# Side-chain replacements in a minibinder against a CYTH domain-containing protein

The target, a CYTH domain-containing protein from Candidatus Parvarchaeota: MTKEIELKILEVDPKEVRRNLNRIGAKLIGKYNFKRLVFNVLNTKGRHLWLRLRTDGKDTTLTLKDNKGKDLLSTDELEVSVSDFKIAAKILSAAFKNILYEENKREEYTLGKAHITIDFLPFLKPYVEIEAGSPDKVLSIFKKLKIKGKPFGNAPASEVYKLYGMDYKKVAGRNYEKLKRLLYT

The starting minibinder, 69 residues long: MEKFTEEELKIAIENMKSILPILAIFFEKIILEGDDTENIKEMEKALASAFKYYIKLEKEYKEKKEEEQ

Folding the sequences together gives this model.
Amino acid sequence: MTKEIELKILEVDPKEVRRNLNRIGAKLIGKYNFKRLVFNVLNTKGRHLWLRLRTDGKDTTLTLKDNKGKDLLSTDELEVSVSDFKIAAKILSAAFKNILYEENKREEYTLGKAHITIDFLPFLKPYVEIEAGSPDKVLSIFKKLKIKGKPFGNAPASEVYKLYGMDYKKVAGRNYEKLKRLLYT
Amino acid sequence: MEKFTEEELKIAIENMKSILPILAIFFEKIILEGDDTENIKEMEKALASAFKYYIKLEKEYKEKKEEEQ
């Protein structure tokens, strides 16, 4: 189990971000087109546990996420590699209900041990995530980056959609036919 | 169960061997942290369903191997 310390900066200009990442010496290590399935195992008051199956077409991972409430460091995760996204998706869909399918793009940079990403999700302006080993390191990188944007904290993507008046379940629900083709072809 | 080829069954079984331990860790975690009884029951159902599916995959794979003789 690991804990993530990260900051989202909303409504960024990707060209500005790329330029400034280069200026501070960050190294581009990948560009990804993700397909992901989220399986809500538990959705109870005060605790949210879910599984995420995600692939970039080359590697596939299964991640367990556990959020126990208002502890800022309470998002625990455990991740394993699996050998095939479509087969794993079929297996997990047999065991779980409440499946959400989504696609997004990501550009990933490193700066030392820190990771900075530019994320492109449907119906959202691009946002940046800064992940590092401490809050001080996250804030230091944000100050060095000098980009325009709206710091939003460490809320999940569903809260970003909510900020703009959208329901994440409905947004992901538009992919129902893609989900059916994934599971049944 | 969907129509898996013999090779797909091998991959499915391999994936389940990675998936089942994560589900068991999940179940253990919610028990040790004293979660609500209803949540524990829902996780029991999910784990049992996944394990039953794994057993079906192993049985089908064994049957396909026997048909090759």

The site is largely hydrophobic. Target strands supply L49, L62, L64, L78 and V80, and a target helix adds I87, I91, A94 and A95, with F96 just beyond. Target R47, D66, K68 and D76 form a charged edge. The binder lays its first helix across this surface, while its second touches target L42, T44, I91, A94 and F96.

All structures and binding effects here come from computation, not experiment. Each mutant is made from, and compared with, the baseline, the best design so far.

## F4→L and I25→F

Predicted affinity falls sharply with F4→L and I25→F. Leucine only grazes target K90, against which the phenylalanine ring rests. At binder position 25, the new ring trades target L78 for M1. Either loss of packing could be responsible.

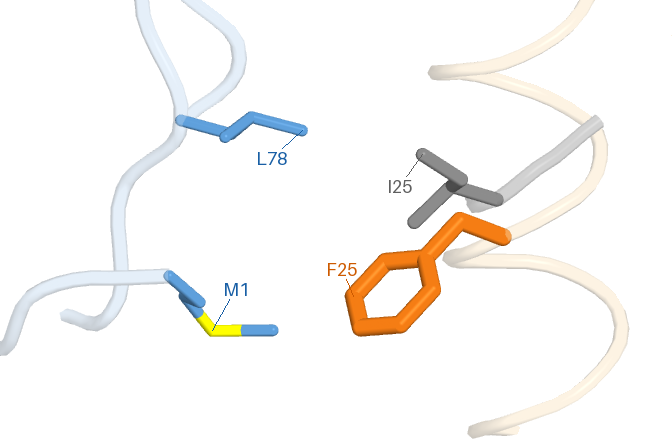
I25→F near target M1 and L78, with the old side chain gray, the new one orange and target residues blue. Each close-up shows one of several predicted models, with close polar atoms joined by dashes; the text follows the consensus of the predictions, so the two can differ.

## I30→A and S49→D

Together, I30→A and S49→D are predicted to destabilize the complex. Alanine is too short to reproduce isoleucine's packing against target L42 and L49. Aspartate, lacking serine's hydroxyl donor, loses the hydrogen bond to the backbone of target A94.

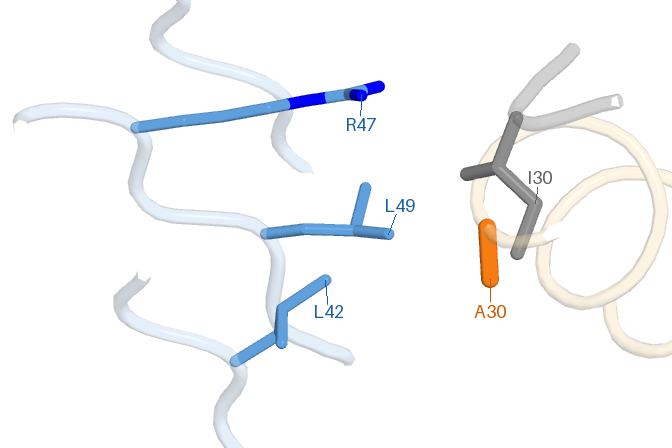
I30→A beside target L42, R47 and L49.

## F4→Y and F26→R

The modelled interaction gets weaker with F4→Y and F26→R. Binder F26 lies among target V41, L49 and L64. Arginine keeps the leucine contacts and forms salt bridges with target D66 and D76, but brings positive charge close to hydrophobic side chains and target R47, which may offset the gain. The tyrosine also meets target K90 only loosely.

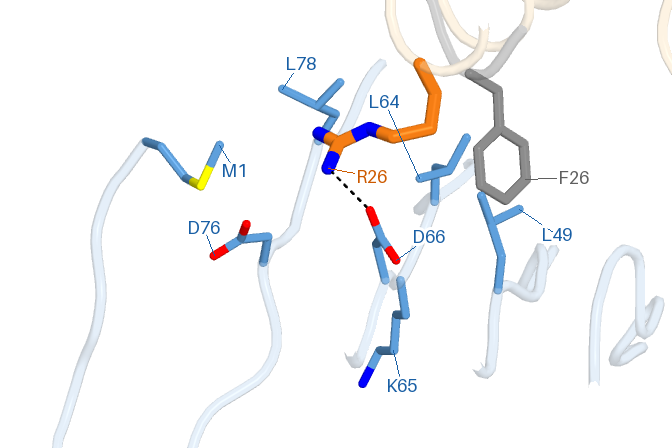
F26→R among target L49, L64, D66 and D76.

## I11→M and I22→W

The predicted effect of I11→M with I22→W is strongly negative. In the baseline, I11 rests on target I87, and I22 fits against target L62, L64 and V80. The mutant cannot be placed reliably, so its contacts are unknown. Tryptophan may be too bulky for that spot.

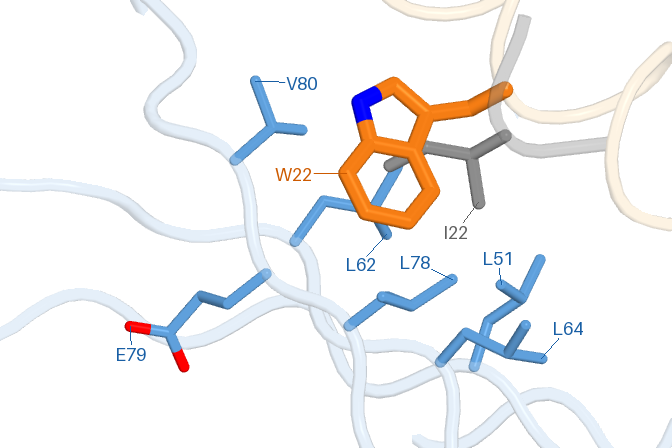
I22→W with target L62, L64 and V80.

## I25→A and E33→Y

Combining I25→A with E33→Y is predicted to be roughly neutral. Alanine retains little of the contact with target L78. Tyrosine gives up salt bridges to target R47 and K68, but still lies against R47 and hydrogen-bonds to it. Both positions may be tolerant, or gains and losses may cancel. The starting design remains the baseline.

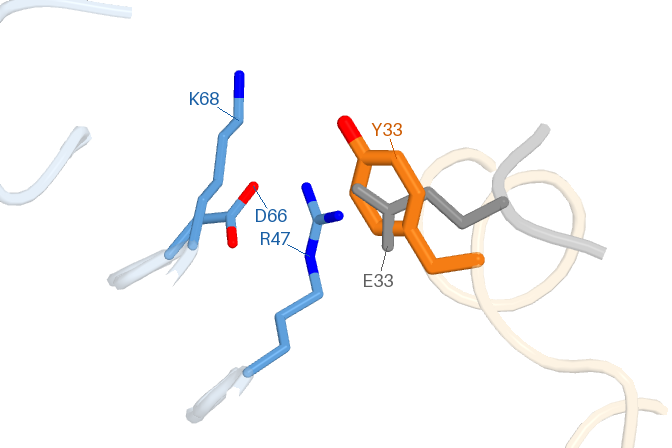
E33→Y near target R47, D66 and K68, with the old binder superimposed on the new pose.

## L47→A and E60→L

Predicted affinity rises with L47→A and E60→L, and both carry forward. Neither position, on the binder's second helix, steadily touches the target before or after. Elsewhere, binder L23, I25 and F26 gain packing against target L92, L64 and F96, respectively, while binder E33 loses its salt bridge to target K68. The effect may be indirect; contacts at the replaced positions do not explain it.

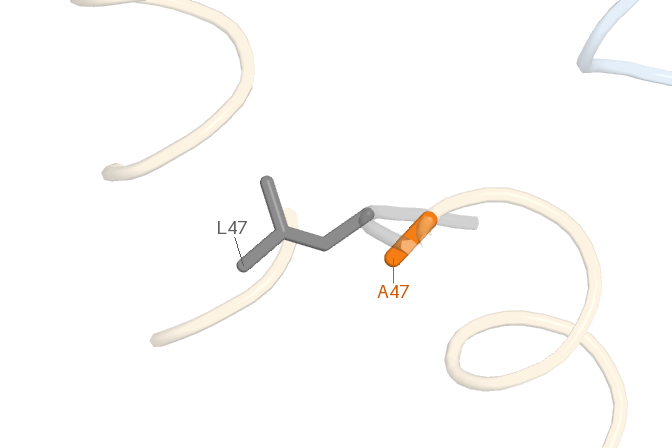
L47→A, with no target residue near enough to show.

## F4→L and E14→R

The mutant carrying F4→L and E14→R has a weaker modelled interaction. Position 4 loses its hold on target K90, and binder E8 comes away from target I87. Position 14 merely brushes target S83 with either charge, which makes the missing ring the likelier cause.

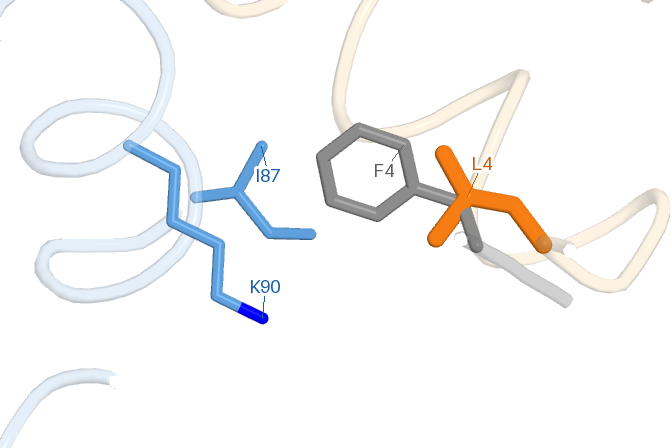
F4→L beside target I87 and K90.

## F27→W and Y53→F

F27→W and Y53→F are predicted to destabilize the complex greatly. Tryptophan loses most of binder F27's packing against target F96. Position 53 keeps its contacts with target I91 and A94 without the hydroxyl. These modest changes do not readily account for so large an effect.

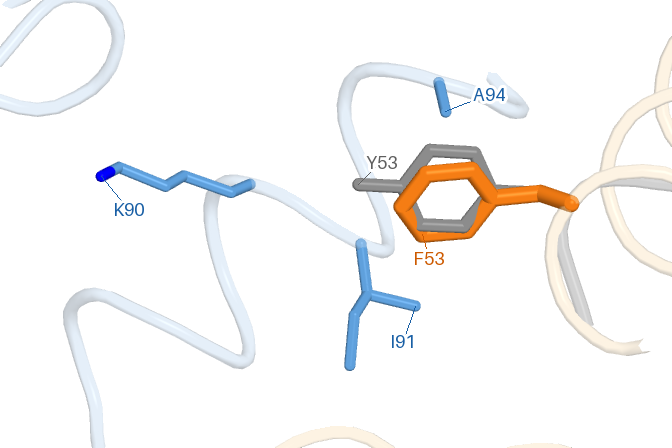
Y53→F next to target K90, I91 and A94.

## E2→Q and I11→L

With E2→Q and I11→L, predicted affinity falls. In this baseline, E2 forms a salt bridge with target K90, which neutral glutamine cannot make. Leucine keeps isoleucine's contact with target I87 but loses target D84. Charge, shape or both may matter.

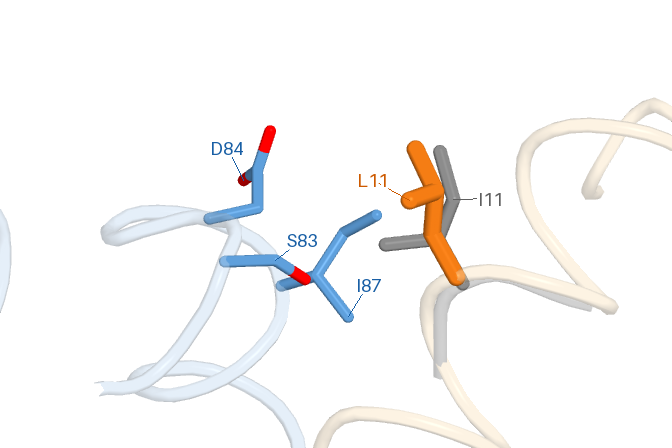
I11→L near target S83, D84 and I87.

## F26→V and M43→H

F26→V with M43→H is predicted to be highly deleterious. Binder F26 now reaches target L49, W50, L51, L64 and F96, whereas valine reaches only V41 and L64. Histidine exchanges methionine's contact with target F96 for V41, and binder L23 and I30 lose packing too. The hydrophobic center is probably less well filled.

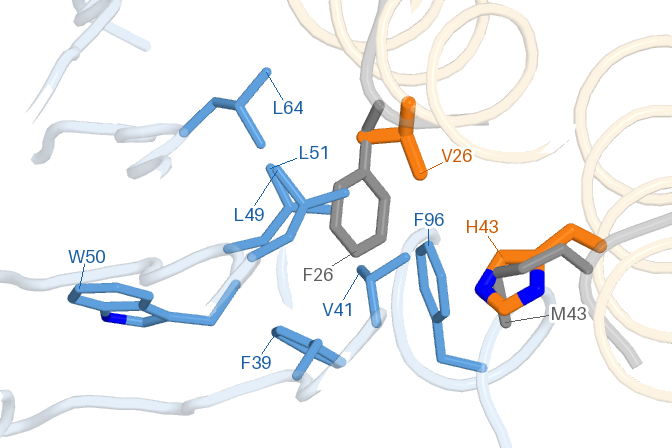
F26→V and M43→H among target V41, L49, L64 and F96.

## F4→Y and K29→V

The modelled interaction gets much weaker with F4→Y and K29→V. In the baseline, F4 rests on target K90, while K29 lies along target L49 and pairs with D66, despite the target's nearby R47 and K68. Valine lacks both the reach and the charge, but the mutant yields no dependable structure against which to check that explanation.

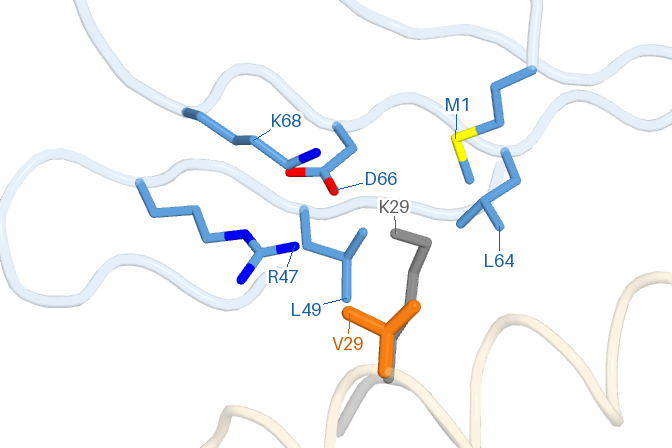
K29→V with target R47, L49, D66 and K68.

## N15→V and S49→N

N15→V and S49→N are predicted to stabilize the complex, and this mutant becomes the baseline. Binder N15 hydrogen-bonds to target S83 and to the backbone of S83 and D84. Valine gives these bonds up, keeps target V82 and adds packing against I87, A88 and I91. A small nonpolar group plausibly suits that patch and costs less to remove from water. Binder N49 also settles against target A95, so the credit cannot be divided.

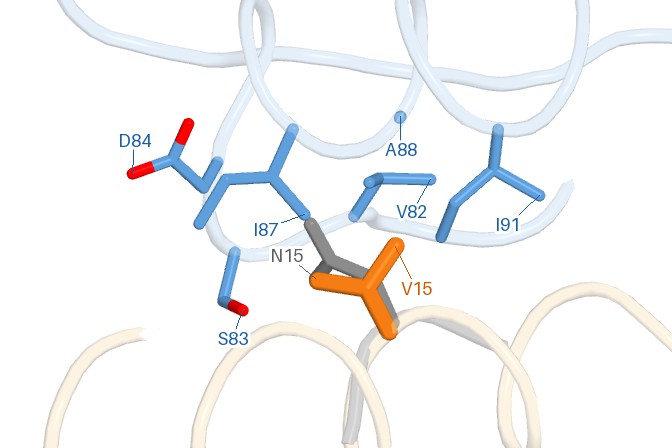
N15→V among target V82, S83, D84, I87, A88 and I91.

## A50→I and Y53→R

Predicted affinity is essentially unchanged by A50→I and Y53→R, and neither is kept. Isoleucine makes firmer contact with target A95, while arginine holds target I91 but loses A94. Binder E2 also loses its salt bridge, so opposing changes may balance.

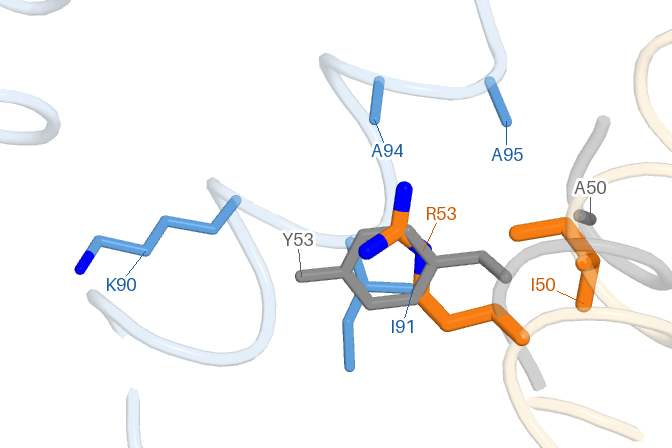
Y53→R and A50→I beside target I91, A94 and A95.

## V15→Y and K29→I

V15→Y with K29→I has a large negative predicted effect. No trustworthy arrangement of the complex emerges. Tyrosine may overfill the space valine occupies beside target A88 and I91, and isoleucine cannot make lysine's salt bridge to target D66.

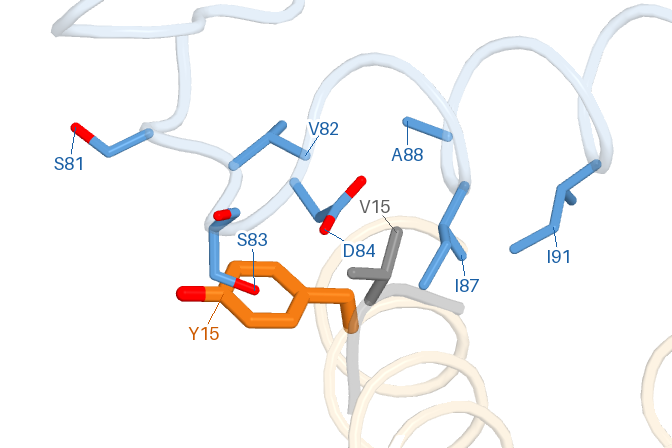
V15→Y near target V82, I87, A88 and I91, with the mutant superimposed on the baseline pose.

## E8→I and V15→Q

Predicted affinity falls steeply with E8→I and V15→Q. Position 8 only skims target I87 either way. Glutamine restores the hydrogen bonds to target S83 and D84 but abandons valine's hydrophobic contacts. This suggests that compact packing is worth more here than polar bonding, although position 15 is not tested alone.

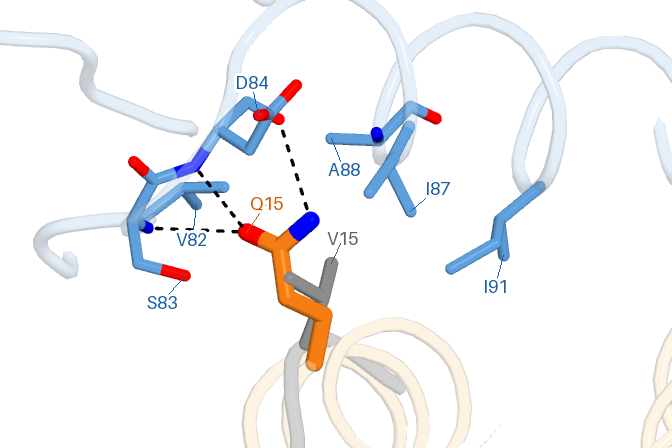
V15→Q with target S83, D84, I87 and I91.

## P21→L and K52→A

The modelled interaction gets stronger with P21→L and K52→A, and both are kept. Neither position makes lasting target contact before or after, but the binder shifts. Its I19 gains target F96 and its F26 gains target M1 and D66, while its L23 and I25 lose some packing. Removing a proline may let the first helix become more regular, and alanine favors helix too, but both explanations are inferences.

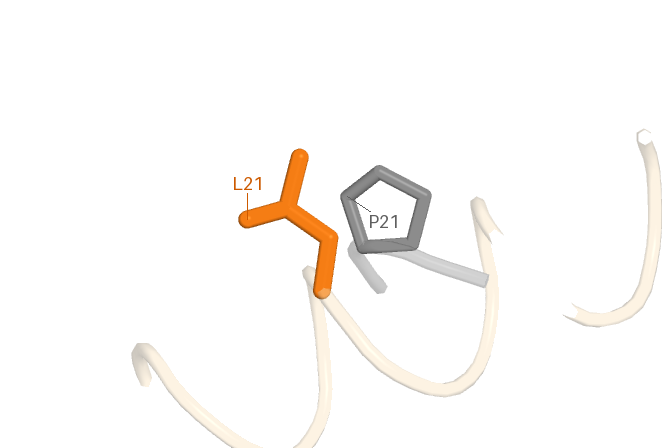
P21→L, with no target residue within drawing range.

## The resulting design and what the target wants

The best design carries N15→V, P21→L, L47→A, S49→N, K52→A and E60→L. Its interface is modelled confidently, and its predicted affinity is far above that of the start.

Its sequence: MEKFTEEELKIAIEVMKSILLILAIFFEKIILEGDDTENIKEMEKAAANAFAYYIKLEKLYKEKKEEEQ

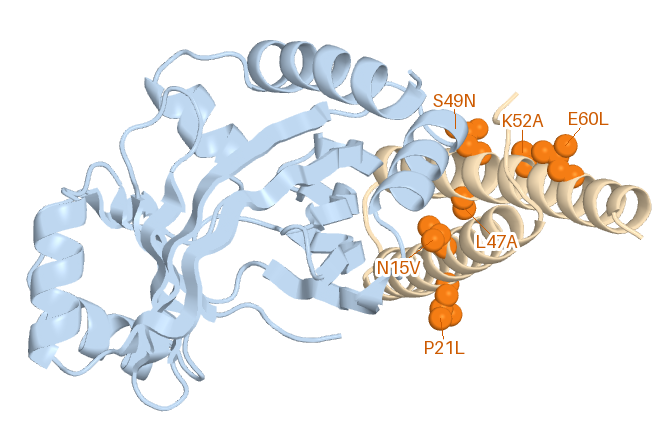
The final complex, with the target pale blue, the binder pale orange and the replaced side chains as orange spheres.

The predictions favor a well-fitted hydrophobic face on the binder's first helix. That means a small nonpolar residue at 15 against target A88 and I91, aliphatic residues at 19, 22 and 30 over the strand leucines, and phenylalanine at 26. Isoleucine at 11 and aromatic rings at 4 and 53 cover the target helix.

At the edges, they favor keeping binder K29 opposite target D66 and D76, and probably binder E2 opposite target K90. Away from the interface, helix-friendly leucine and alanine appear useful.

They disfavor bulky rings at 15 and 22, a polar residue at 15, a small or charged one at 26, and an aliphatic one at 4 or 29. Because every replacement comes paired with another, each of these single-position preferences remains an inference.